# A nanobody against the phosphocarrier protein NPr

A cysteine, flanked by acidic residues along a helix, marks this binding site on the phosphocarrier protein NPr from Brenneria roseae. The binder is a nanobody (VHH). Every structure and binding outcome here comes from computation rather than experiment.

Target sequence: MLKEKITVRNKNGLHARPATILAKLSRRYQSKIELVYKDKIIKVKGIVGILSAGISGGSTLEVVCDGDDEQDAMCEIKALFASGFGEE

Starting nanobody: QVQLVQSGGGLVQAGGSLRLSCAASVRLSSLARIGWYRQAPGKQRELVADIFLSGFLIYADSGKGRFTISRDNAKNTVYLQMNRLKPEDTAVYYCHAYPRSDPTVVAWGQGTQVTVSS

Residues are numbered sequentially along each chain, not by an antibody scheme. The site spans two helical stretches of the target, R17 to R28 and D72 to S83, plus nearby loops. All mutations are in the nanobody, and each variant is built on and compared with the running best.

## CDR contacts along the two helices

With I58E/R100N, binding to the target drops sharply, per model. In the starting design, CDR2 residue I58 grazes the target's R17, I21 and L80, while CDR3 residue R100 forms a salt bridge with the target's D72 and rests against C75. The variant cannot be placed reliably. Losing the charge pair or putting an acid beside hydrophobic residues could each be responsible, and both mutations are dropped.

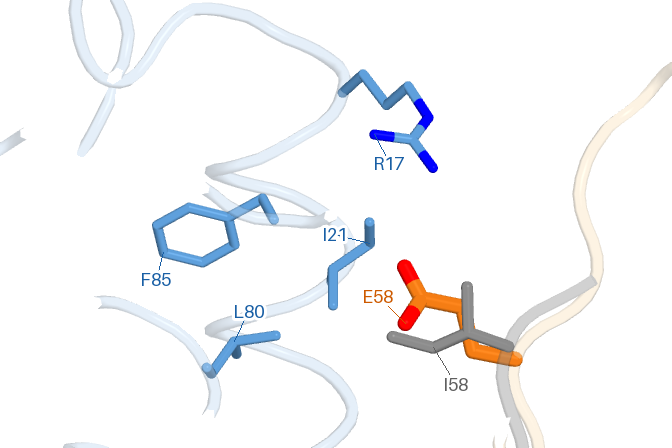
I58E near the target's R17, I21, L80 and F85, with the old side chain gray, the new one orange and target residues blue. Dashes in these pictures mark polar contacts in a single prediction; the description keeps to bonds found in a majority of the models.

Provided L53Y/F56P is present, the binder's hold on the target is predicted to loosen. In CDR2, L53 makes a backbone hydrogen bond to the target's E76, and the F56 ring lies across I21, K24, L25 and R28. Proline cannot cover that surface and restricts the backbone. With two changes and no dependable pose, however, the cause stays open, and the starting design stands.

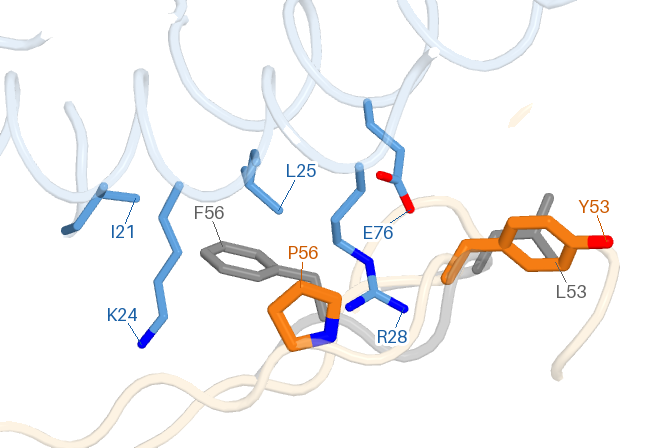
F56P and L53Y with the target's I21, K24, L25, R28 and E76.

P103Q, computed against the running best, comes out positive for binding. CDR3 residue P103 sits against the target's C75, K78 and A79. Glutamine keeps the A79 contact and hydrogen-bonds to the backbone of C75 and A79, which proline, lacking a donor, cannot do. These bonds plausibly explain the gain, although other contacts shift too: the binder's Y59 gains a backbone hydrogen bond to the target's R17, and its R33 loses a bond to S83. Q103 is carried forward.

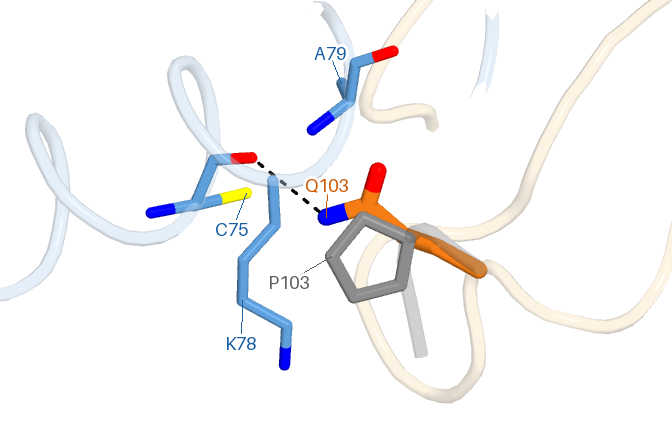
P103Q beside the target's C75, K78 and A79.

L53M is a predicted gain for binding. The backbone hydrogen bond from this CDR2 position to the target's E76 gives way to a faint touch, while the binder's R100 picks up contact with the target's C75. These contacts do not explain the improvement well. M53 joins the running best.

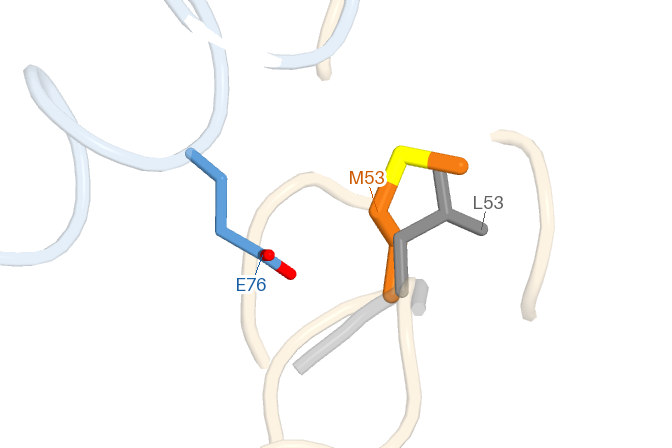
L53M next to the target's E76.

For the A32W/Q103P variant, the modelled affinity declines steeply. A32 in CDR1 only brushes the target's C75 and A79, and tryptophan may be too large for that space. Restoring proline at 103 also removes the glutamine's hydrogen bonds to those same residues. No reliable complex emerges to separate the effects, and neither mutation is kept.

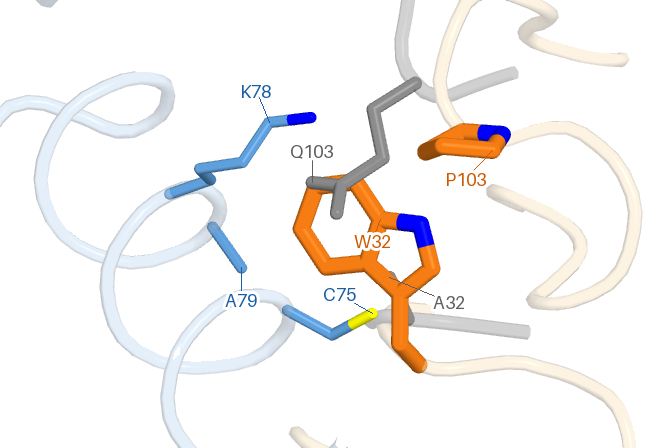
Q103P and A32W near the target's C75, K78 and A79.

## CDR2 and the surface around the target's R28

G55N lowers binding to the target, per model. Glycine and asparagine alike make only marginal contact with the target's R28, but the neighboring binder residue S54 loses a hydrogen bond to that arginine, and F52 loses contact with the target's A79. New contacts with the target's A82 and S83 do not compensate. Glycine may allow a loop shape that asparagine disturbs, and G55 stays.

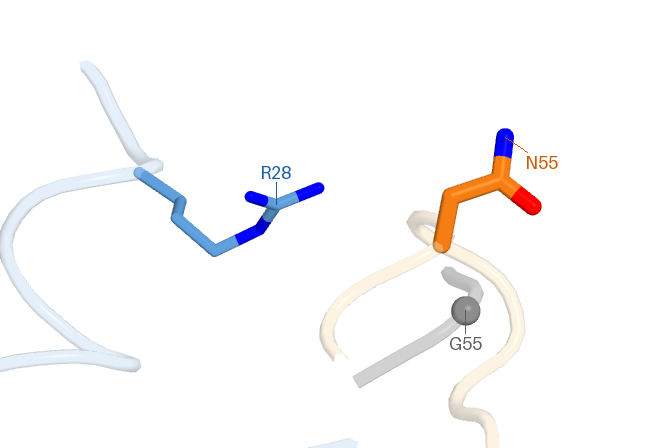
G55N beside the target's R28.

With S54N/I58L in place, the binder's grip is expected to weaken. S54 hydrogen-bonds to both R28 and E76 of the target through its backbone and side chain, linking the two helices. Asparagine keeps the backbone bond to R28 and gains a bond to Y29, but lets go of E76. At 58, leucine retains contact with the target's I21 and F85 but not L80. Either loss could matter, and the pair is discarded.

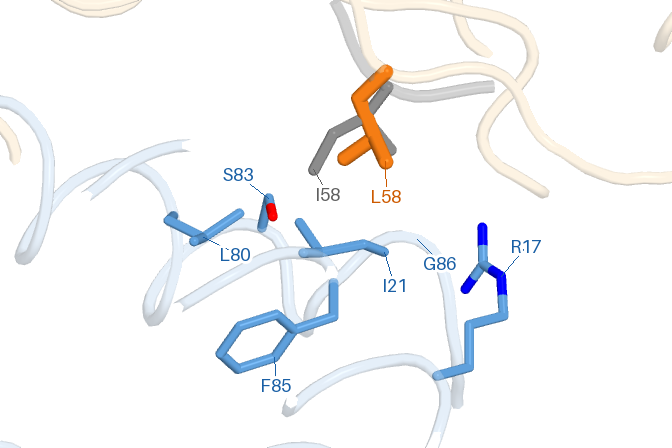
I58L among the target's R17, I21, L80, S83, F85 and G86.

For F52K/F56R versus the running best, the computed outcome is strongly negative for binding. F52 lies against the target's E76, A79 and L80, and F56 against I21, K24, L25 and R28. The variant has no trustworthy pose. It probably suffers from placing two positive charges on largely nonpolar surfaces, one of them edged by the target's own lysine and arginine. Both phenylalanines remain.

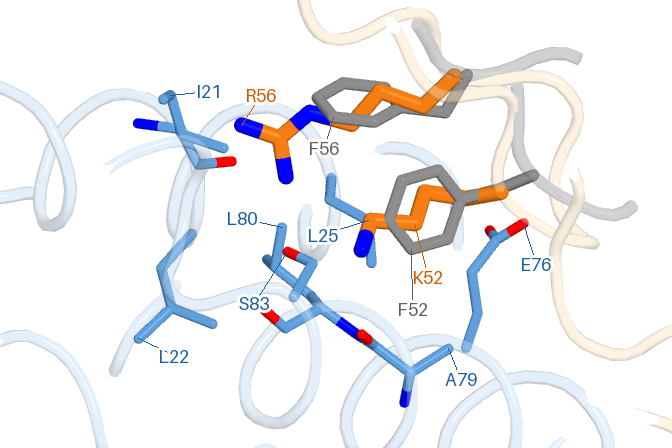
F56R and F52K laid onto the earlier design's pose, with the target's I21, L22, L25, E76, A79, L80 and S83.

## The target helix from D72 to S83

R100P is a large predicted loss for binding. The salt bridge to the target's D72 disappears, and proline scarcely reaches C75. The binder's Q103 also loses its hydrogen bonds to the backbone of the target's C75 and A79, suggesting that proline distorts CDR3 as well as removing the charge. R100 is retained.

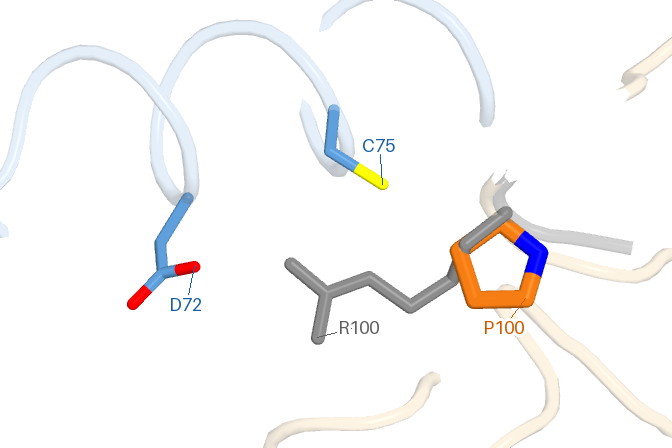
R100P with the target's D72 and C75.

For the D50S/R100N variant, predicted affinity falls a long way. D50 in CDR2 has only a glancing contact with the target's S83, whereas asparagine at 100 cannot replace the salt bridge to D72. The model gives no credible placement. Loss of the arginine is the likelier cause, given the proline result, but D50S is not tested alone. Neither is adopted.

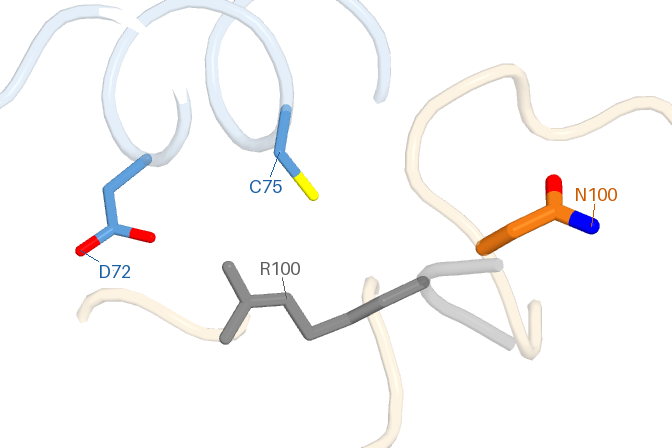
R100N laid onto the earlier design's pose, near the target's D72 and C75.

With R33V/F52M, binding to the target rises, per model. R33 in CDR1 lies against the target's A79 and S83, and valine keeps only A79. Methionine at 52 preserves the phenylalanine's contacts with the target's E76, A79 and L80 and adds L25. The binder's Y98 gains contact with the target's A82 and S83, while its F56 and I58 give up some of theirs.

Removing a charge from a mostly nonpolar patch may help, as may a flexible side chain between the helices. Their shares cannot be separated, and both mutations are carried forward.

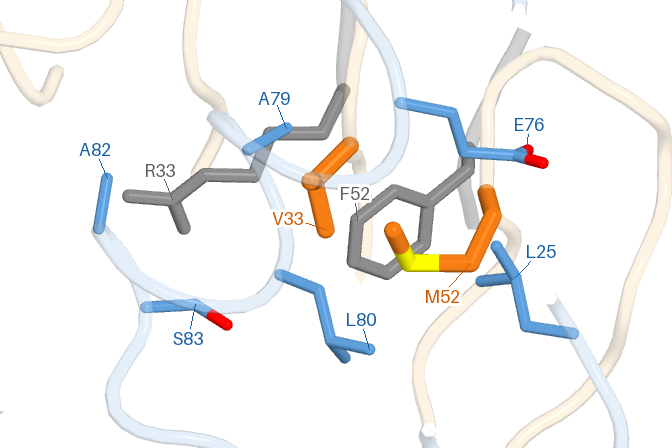
F52M and R33V facing the target's L25, E76, A79, L80, A82 and S83.

Once R100M is introduced, the binder's hold is predicted to loosen. Methionine is long like arginine but uncharged, so it forms no salt bridge with the target's D72, and it only skims C75. The binder's M53, which by now touches the target's D72 and has a backbone hydrogen bond to E76, loses both interactions. Together with the proline result, this suggests that the charge matters and length alone is insufficient. The arginine stays.

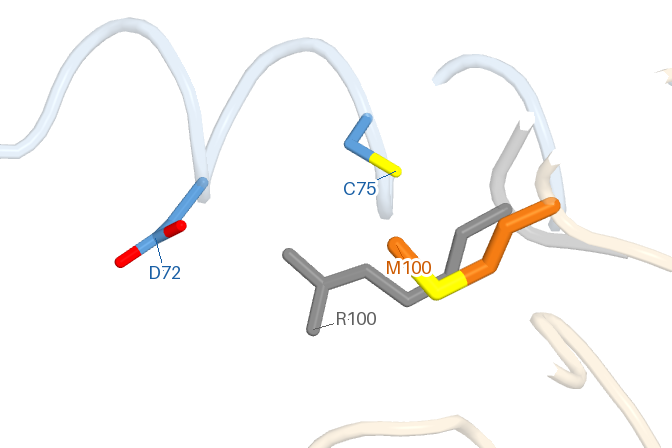
R100M beside the target's D72 and C75.

## Binder positions 56 and 103 and their neighbors

Computed against the running best, F56W/Q103W is heavily negative for binding. At this stage F56 covers the target's K24, L25 and R28, and Q103 rests against K78 and A79. Tryptophan may be too bulky at either spot, but no dependable pose is available to show which. The running best is unchanged.

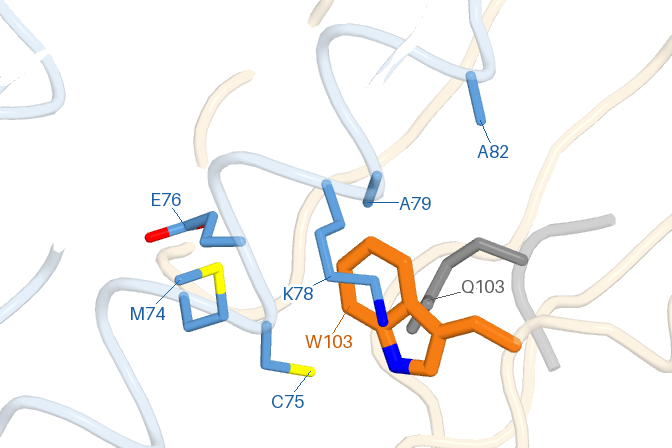
Q103W near the target's M74, C75, E76, K78, A79 and A82.

F56V is a modelled loss for binding. Valine keeps contact with the target's R28 but falls short of K24 and L25. The phenylalanine ring can lie across both the leucine and the nonpolar stems of the two basic residues, so reduced coverage is the likely cost. Small additions elsewhere, from the binder's S54 and Q103, do not offset it, and F56 is retained.

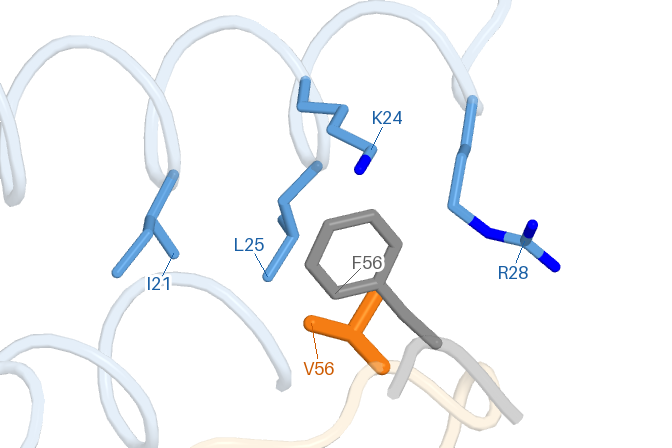
F56V with the target's I21, K24, L25 and R28.

For the F56L/Q103L variant, the predicted affinity improves. Leucine at 56 gives up the target's K24 but, unlike valine, still reaches L25 as well as R28. Leucine at 103 meets the same K78 and A79 as glutamine, which no longer makes its earlier hydrogen bonds, so a nonpolar side chain may suit the spot better. The binder's M52 and M53 lose some interactions, leaving the gain poorly explained by contacts. Both leucines go forward, with neither tested alone.

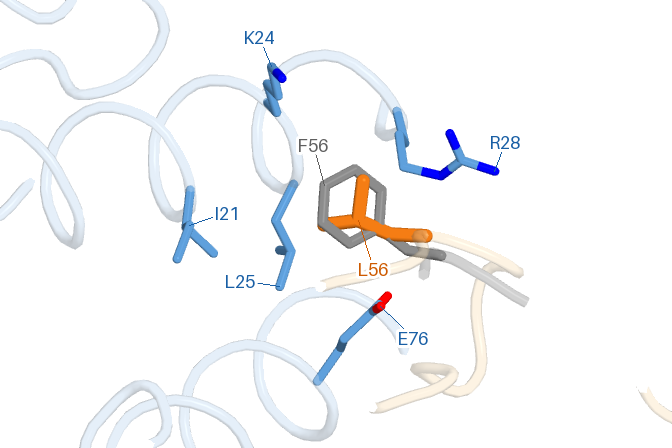
F56L near the target's I21, K24, L25, R28 and E76.

With V33M/L56F, binding to the target increases, per model. V33 hardly reaches the target's A79, whereas methionine extends across A79, L80 and S83 without bringing back the original arginine's charge. Phenylalanine at 56 recovers the target's K24. The binder's M53 regains its backbone hydrogen bond to the target's E76, although S54 loses its side-chain bond to R28. Broader nonpolar coverage at either position could account for the gain, and both mutations are kept.

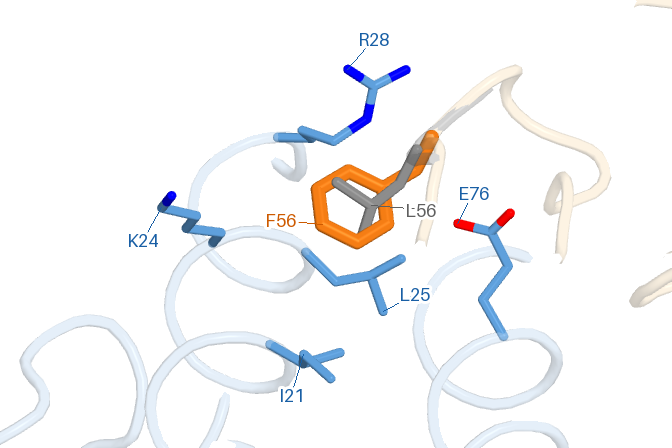
L56F with the target's I21, K24, L25, R28 and E76.

Provided S54P/L103F is present, the binder's hold is expected to loosen greatly. Proline lacks both serine's hydroxyl and a backbone NH, and position 54 loses its hydrogen bonds to the target's E76, keeping only the backbone bond to R28. The binder's M53 also loses contact with the target's D72 and C75. Phenylalanine at 103 adds the target's C75 to K78 and A79, and R100 gains a salt bridge to E76, yet these do not compensate. Disruption of CDR2 is a plausible cause, though it is not isolated, and the pair is rejected.

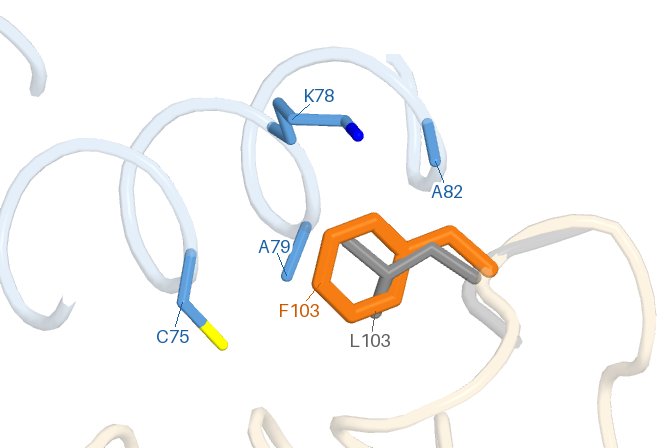
L103F against the target's C75, K78, A79 and A82.

## The assembled interface

The overall best design is the V33M/L56F variant, which differs from the start by R33M/F52M/L53M/P103L. It is predicted to bind far better than the starting nanobody, and its interface is modelled with confidence.

Final nanobody: QVQLVQSGGGLVQAGGSLRLSCAASVRLSSLAMIGWYRQAPGKQRELVADIMMSGFLIYADSGKGRFTISRDNAKNTVYLQMNRLKPEDTAVYYCHAYPRSDLTVVAWGQGTQVTVSS

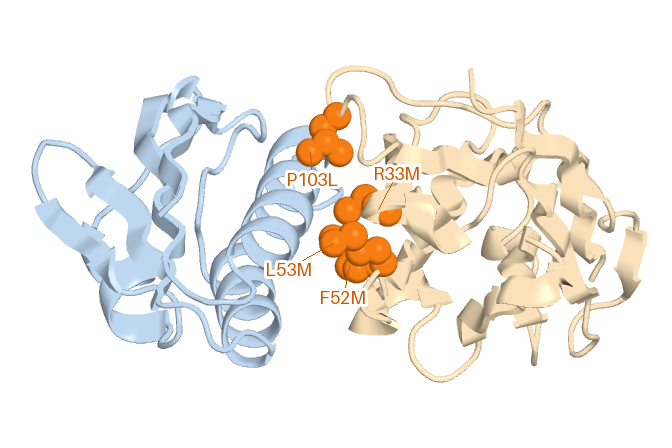
The whole final complex, with the target pale blue, the binder pale orange and side chains that differ from the start as orange spheres.

## What NPr wants from a binder

The predictions favor a broad nonpolar face with polar anchors. One anchor is arginine at binder position 100, paired with the target's D72. The other is serine at 54, hydrogen-bonded to the target's E76 and R28, with glycine beside it at 55. The case for R100 rests on single mutations, while S54 is changed only in pairs.

For the nonpolar face, the predictions favor methionine at 33 over the target's A79, L80 and S83, at 52 against L25, E76 and L80, and at 53 along D72, C75 and E76. Position 56 needs enough reach for the target's L25, with phenylalanine also covering K24 and R28. Leucine at 103 suits the target's K78 and A79. Of these substitutions, only L53M is tested alone. The binder's L47, I58 and Y98 complete the interface at the target's G86, I21 and A82/S83, respectively.

The predictions argue against removing the charge at 100, shrinking 56 to valine or putting asparagine at 55. With less certainty, since they appear only in paired mutations, they also disfavor prolines in CDR2, new charges at 52, 56 or 58, and tryptophan at 32, 56 or 103.